Nanobody substitutions against a YqcC-like domain-containing protein

The target was a YqcC-like domain-containing protein from Gammaproteobacteria: MVAVLISQPVPTMTSPQNSQALAQAADCVLAVEQAMRDGGLWHTDVPTPAAMASRTPFCADTLAFTEWLQFIFVPRMRELIETGGPLPSASGIAVMAEAKLTGNSSAENLVIEVLAAFDRLVEREAG

The starting nanobody, numbered sequentially along its chain, was: QVQLVESGGGLVQPGRSLRLSCAASGYNIGFLSMAWYRQAPGKQRELVASIDPFGSTKYADSVKGRFTISRDNGKNTVYLQMNSLKPEDTAVYYCNVPLLDYWGQGTQVTVSS

Predicted starting complex, target first:
Amino acid sequence: MVAVLISQPVPTMTSPQNSQALAQAADCVLAVEQAMRDGGLWHTDVPTPAAMASRTPFCADTLAFTEWLQFIFVPRMRELIETGGPLPSASGIAVMAEAKLTGNSSAENLVIEVLAAFDRLVEREAG
Amino acid sequence: QVQLVESGGGLVQPGRSLRLSCAASGYNIGFLSMAWYRQAPGKQRELVASIDPFGSTKYADSVKGRFTISRDNGKNTVYLQMNSLKPEDTAVYYCNVPLLDYWGQGTQVTVSS
């Protein structure tokens, strides 16, 4: 659900683990972008505002999954990281990535693995 | 999946140098942080050095000034140059991708008279 990444309550304090978690999230976001660029998955055309405003999880009715990563996930996560969080309390992005990224390229497989690392990070910080 | 293969370990006398290599295959590691860890018998595995995608490095205090981590993106390889080796540097050295928690099989370094 798209709302999981957007509706997370803001924590009231910064902790050493929160700062470490934000750094790890930044590493994930960087790796996703760089793997996508290296593998030719980074789009040149910007989707329409209407497509990006979809209420369907991952904008699955209007965006390719790689468009959702590039135009929604990466910018949103960079904004959260720059403002000090909070990170989402749950994320199922890797399951969606496995379902949508079926070309079996090394870039797609790395994106899936990095998103699995992101899901584990988010789950760990929520518990 | 990334595969990490360490090489360059061996038996050396104190004061000598070794260069460890970690050759990666499967993925381009140039945009990932990479690390070397070591584990001596009966001790916990400890961070030795790390290098981020921008070339920034970190070192354990015990190796600062003696060890240098570097990378060669054209060869998809990370190096650990180990100078002025001491007996306390004796350990199995592991290459690691911290983000993905991938590890090589390790290479033994033994520093002994």

All structures and changes in binding described here were computed, not measured.

The first trial combined P53->D in CDR2 with L100->Q in CDR3 and ranked far worse than the starting design. P53 had rested against the target's L30, and L100 against its E113 and V114. The variant could not be placed reliably, perhaps because polar groups had replaced hydrocarbon at both sites.

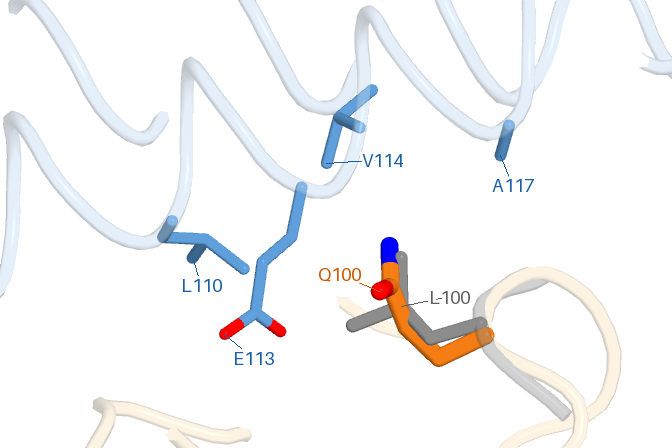
L100->Q overlaid on the earlier pose near target L110, E113 and V114, with the old side chain gray, the new one orange and target residues blue. Each close-up shows one of several predicted models, with close polar atoms joined by dashes; some don't hold up in repeat predictions, and the text doesn't count them.

N28->H and F31->Q, both in CDR1, made a far poorer predicted binder. N28 had only grazed the target's D38, but the F31 ring had lain across target Q34, A35 and D38. No dependable pose emerged, and losing that nonpolar surface was a plausible cause.

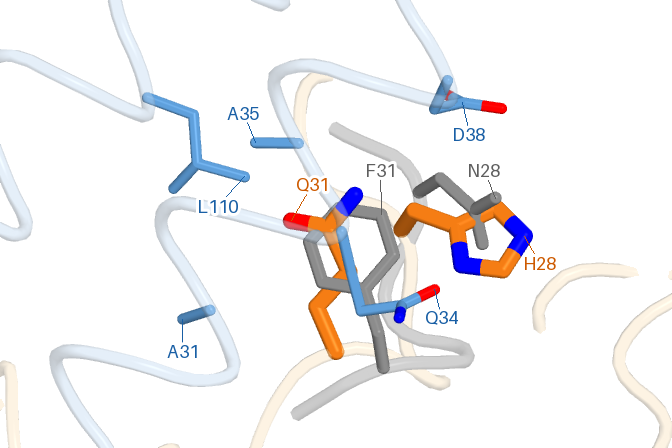
F31->Q and N28->H overlaid on the earlier pose near target Q34, A35 and D38.

With Y27->L and L32->N in CDR1, predicted affinity was much lower. Y27 had packed against the target's N109, L110 and E113 and hydrogen bonded to E113, which a leucine side chain cannot do. L32 had just brushed target A31. The variant's placement was too uncertain to apportion the loss.

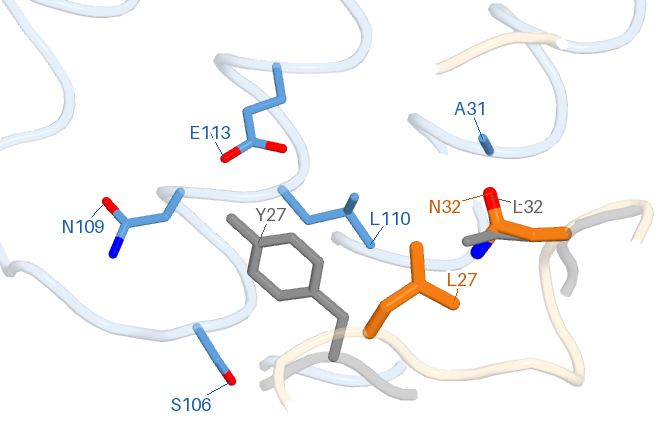
Y27->L and L32->N overlaid on the earlier pose near target A31, L110 and E113.

G26->E with Y27->D was expected to reduce affinity. G26 had scarcely reached the target's S106, while Y27 had been a partner for its E113. The model gave no clear pose, but two new carboxylates near that glutamate could well have been repelled.

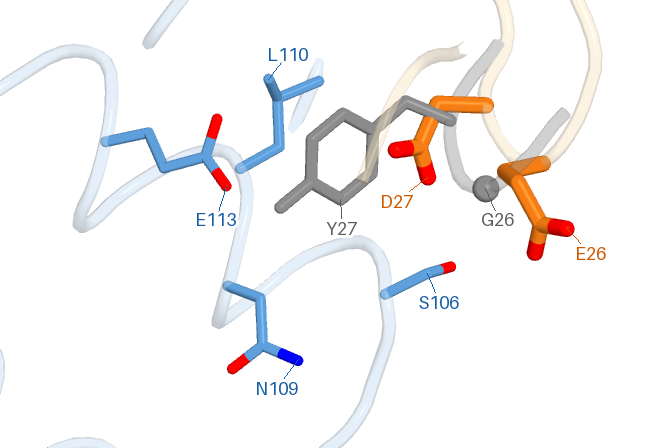
Y27->D and G26->E with target S106, N109, L110 and E113.

Y27->R, together with Y102->N in CDR3, was predicted to bind far worse. Both tyrosines had packed on the target's E113 and hydrogen bonded to it. Arginine offered a complementary charge, yet the complex did not settle, possibly because the short asparagine could not reach as Y102 had.

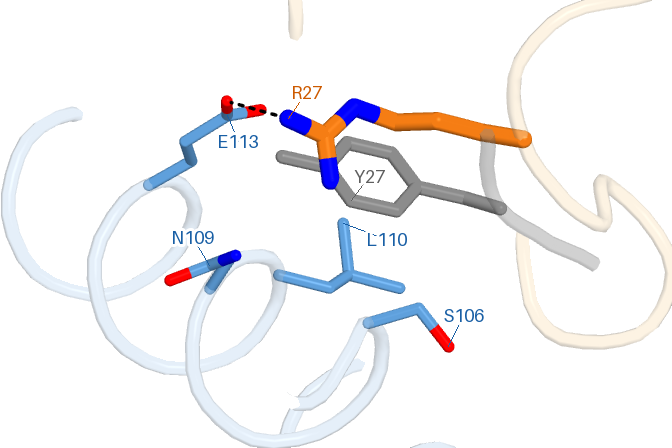
Y27->R with target S106, N109, L110 and E113.

The next trial, L100->E with Y102->F, ranked far worse. It put an acid where leucine had covered the target's E113 and V114, and removed the hydroxyl through which Y102 could bond to E113. Either might explain the result, and there was no trustworthy pose to consult.

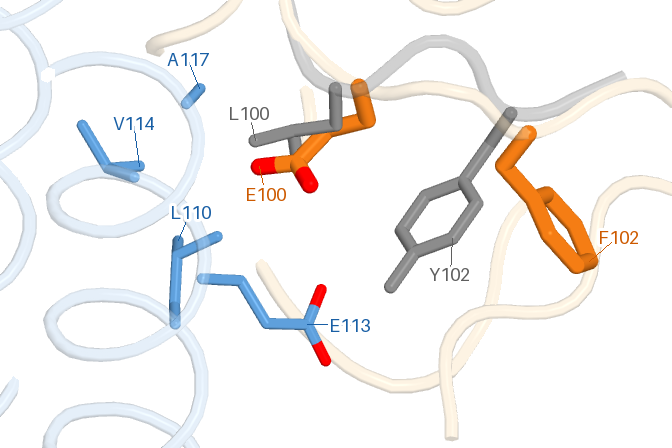
L100->E and Y102->F overlaid on the earlier pose near target E113 and V114.

Y27->F and L100->M gave a much poorer predicted binder. The pose became uncertain, although both substitutions were conservative. Methionine could in principle still cover the target's E113 and V114, whereas phenylalanine lacked the hydroxyl of Y27, which made the hydrogen bond to E113 the likelier casualty.

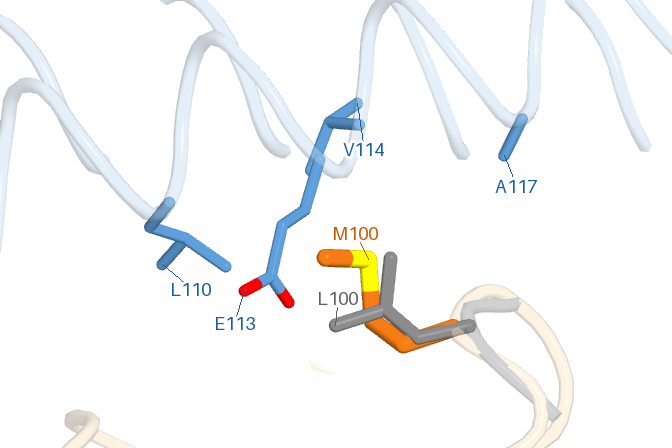
L100->M overlaid on the earlier pose near target E113, V114 and A117.

F31->I with L99->Y in CDR3 was expected to reduce affinity sharply. L99 had sat against the target's D27, C28 and V114, where tyrosine may have been too bulky. The beta-branched isoleucine may also have fitted poorly along target Q34 and A35. Without a reliable pose, both ideas remained conjecture.

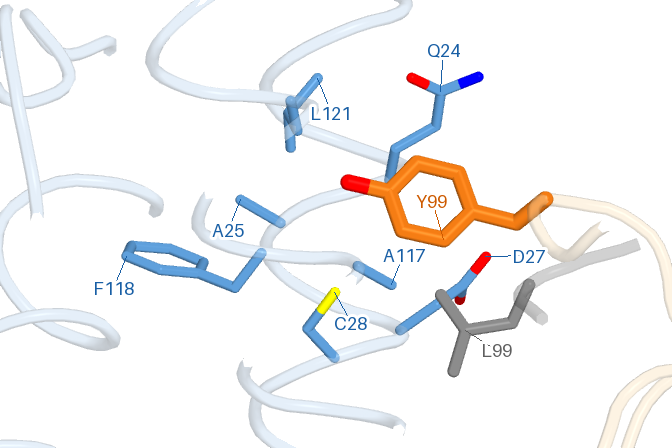
L99->Y overlaid on the earlier pose near target Q24, D27, C28 and A117.

Predicted affinity was far lower for Y27->K with L32->V, and the nanobody's position was again unresolved. Lysine might have paired with the target's E113, but it gave up the tyrosine's packing and hydroxyl. L32 had made so little contact with target A31 that any cost of valine was harder to explain.

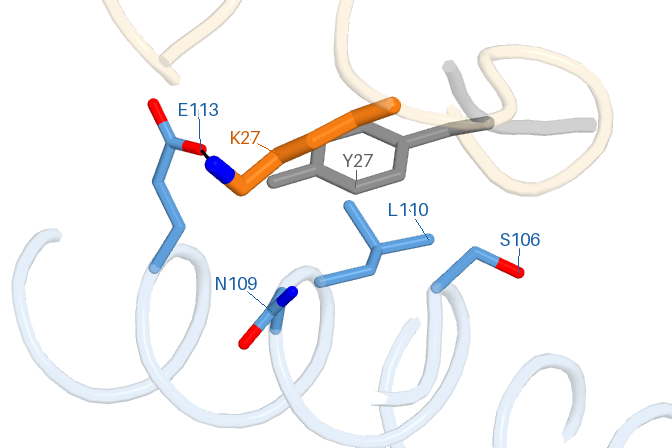
Y27->K with target S106, N109, L110 and E113.

I29->L in CDR1 and F54->V in CDR2 ranked far worse, leaving the starting sequence as the working design. F54 had leaned on the target's L30, and I29 had made no consistent contact. No convincing pose was found. The smaller valine could have lost packing, or leucine could have altered the shape of CDR1.

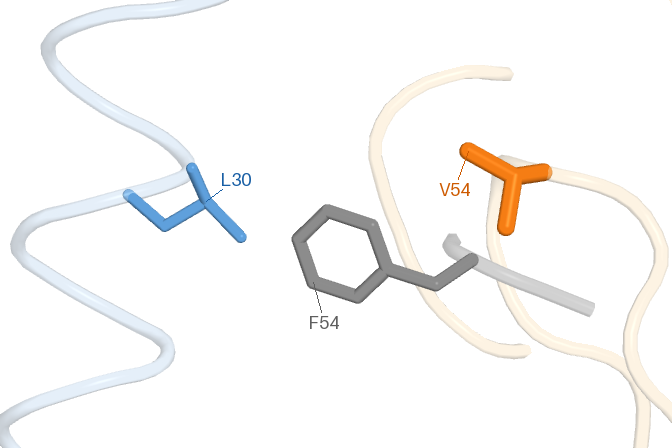
F54->V with target L30.

G26->S with L100->M left predicted affinity about the same and was not kept. Serine, like glycine, only skimmed the target's S106, and methionine retained the leucine's packing on target E113 and V114. The backbone of the binder's Q1 gained a hydrogen bond to E113. Since M100 was tolerated here, Y27->F looked more responsible for the earlier loss.

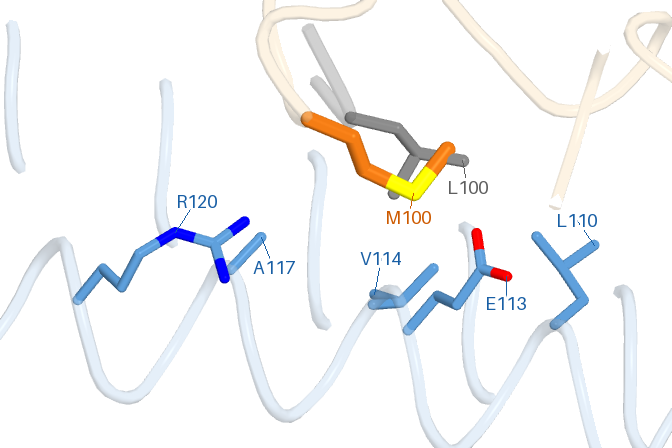
L100->M with target L110, E113, V114 and R120.

G26->S with Y102->R was predicted to bind better and became the working design. S26 still hardly met the target's S106, but R102 replaced the tyrosine's packing and hydrogen bond with a salt bridge to target E113. That charge pairing was the probable source of the gain, though arginine was not tested alone.

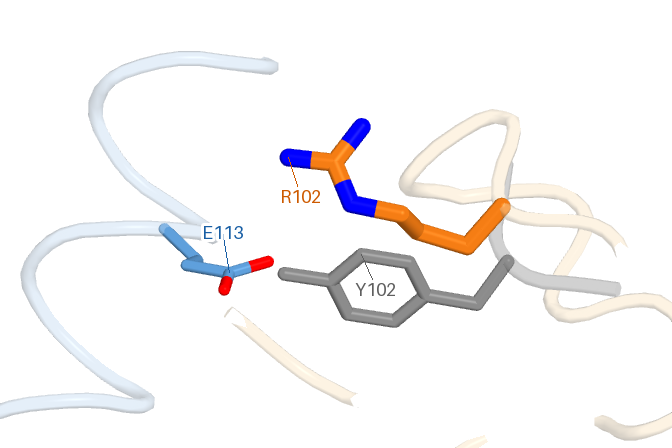
Y102->R with target E113.

Y27->T and F31->W ranked about level with the working design and were not carried forward. Threonine kept the packing on target L110 and the hydrogen bond to target E113, though it no longer packed on E113. Tryptophan stayed on target Q34 and traded packing on A35 and D38 for a hydrogen bond to D38. In this background, position 27 evidently did not need a ring.

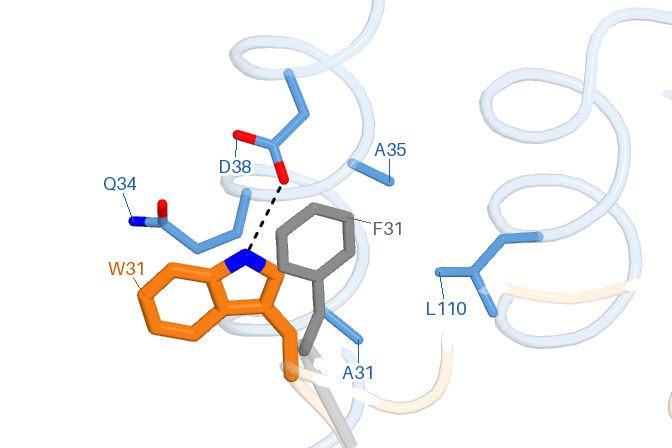
F31->W with target Q34, A35, D38 and L110.

S26->D with L32->F was a far poorer predicted binder. The old residues had lain at the fringes of target S106 and A31, and the variant had no well-defined pose, so contacts explained little. An acid at 26 may have been unwelcome on this acidic surface, or phenylalanine too large at 32.

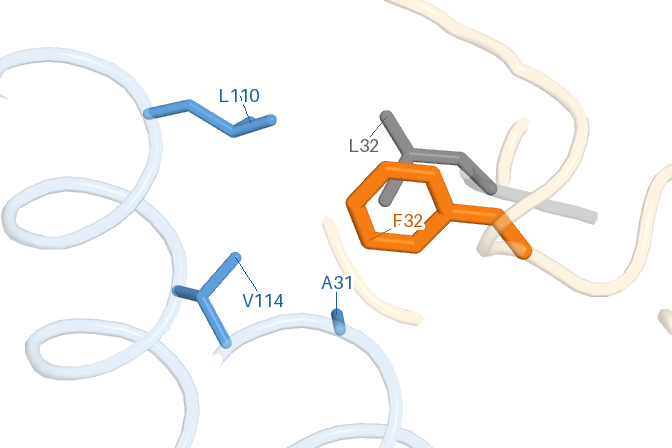
L32->F with target A31, L110 and V114.

For Y27->F with R102->K, predicted affinity was lower. Lysine preserved the salt bridge to the target's E113, while phenylalanine stayed on target L110 but lost both the packing and the hydrogen bond to E113. The binder's V2 came against E113, but its F54 left target L30 and its L99 left target V114. The missing hydroxyl again seemed a likely contributor, although lysine could have shared the cost.

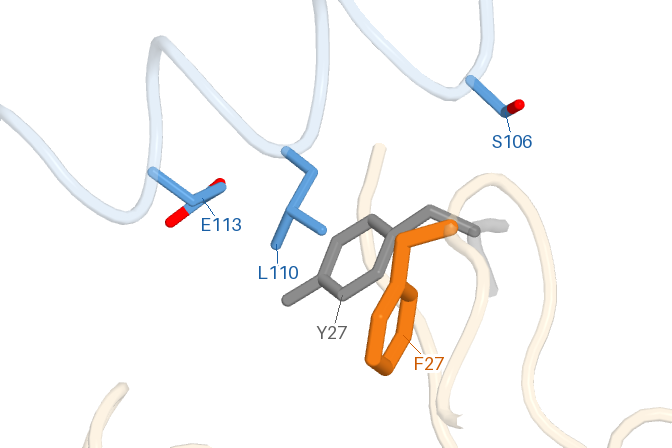
Y27->F with target S106, L110 and E113.

F31->L with F54->R was expected to enhance affinity, and both entered the working design. Leucine kept the packing on target Q34 and A35 and exchanged D38 for L110, a better chemical match for a hydrocarbon side chain. The binder's Y27 regained contact with target N109. R54 made no lasting contact, so the packing of F54 on target L30 appeared dispensable here. The contacts pointed to leucine, but the two effects were not separated.

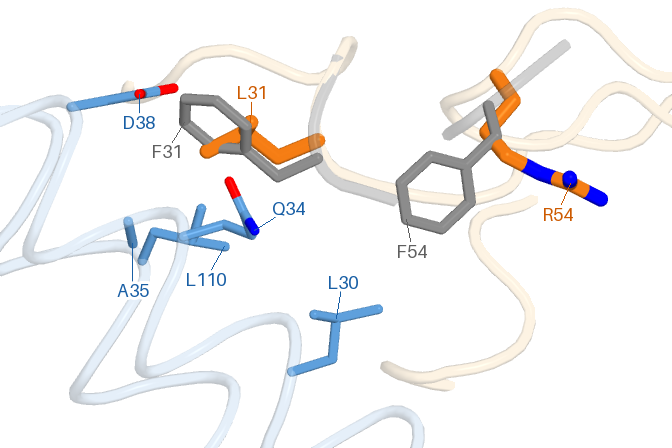
F31->L and F54->R with target L30, Q34, A35 and L110.

S26->N with N28->M ranked far better and became the working design. Where serine had barely reached the target, N26 hydrogen bonded to the backbone of its S106 and packed on S106 and L110. N28 had only brushed target S106 and L110, whereas the longer M28 lay against D38, S106 and A107. The binder's L32 also gained packing on target V114. Together these apparently outweighed the loss of the Q1 backbone bond to target E113 and of Y27's packing on target N109 and L110.

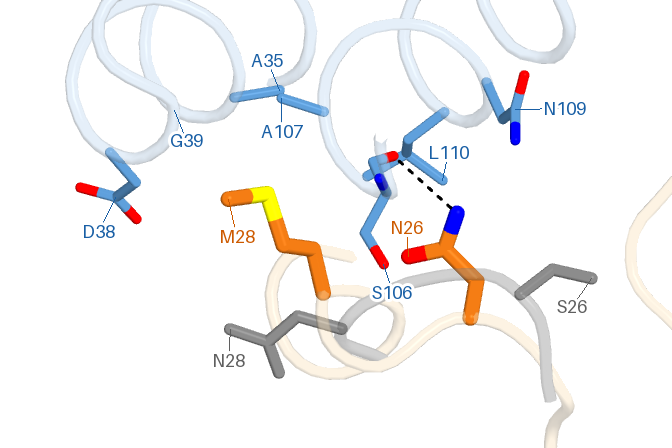
N28->M and S26->N with target D38, S106, A107 and L110.

That design was the best overall and was predicted to bind far better than the start, with a confidently modelled interface. It carried G26->N, N28->M, F31->L, F54->R and Y102->R: QVQLVESGGGLVQPGRSLRLSCAASNYMIGLLSMAWYRQAPGKQRELVASIDPRGSTKYADSVKGRFTISRDNGKNTVYLQMNSLKPEDTAVYYCNVPLLDRWGQGTQVTVSS

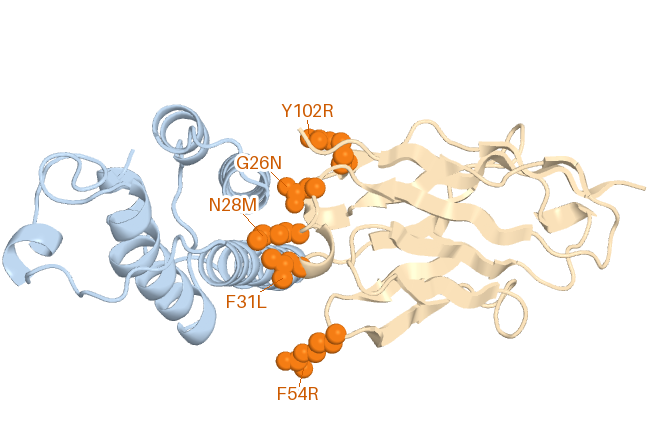
The final complex, with the target pale blue, the binder pale orange and the side chains that differ from the start as orange spheres.

The predictions favored a binder that covered the nonpolar parts of the target's helices and gave its E113 polar partners. In CDR3, that meant arginine at 102 for the salt bridge, leucine at 99 against target D27 and C28, and leucine or methionine at 100 against target E113 and V114. In the final model, the backbone of binder L100 also bonded to target R120, and that of binder V2 to E113.

In CDR1, the predictions favored a neutral amide at 26 for the backbone of target S106, a long nonpolar chain at 28 beside target D38 and A107, and leucines at 31 and 32 against target A35, L110 and V114. Only the hydroxyl-bearing tyrosine and threonine held up at binder position 27, although Y27 was no longer a main contact at the end.

The modelled outcomes argued against acids at binder positions 26, 27 and 100, polar replacements for L100, and larger rings at 32 or 99. Because every trial paired two substitutions, these preferences remained inferences about the individual positions.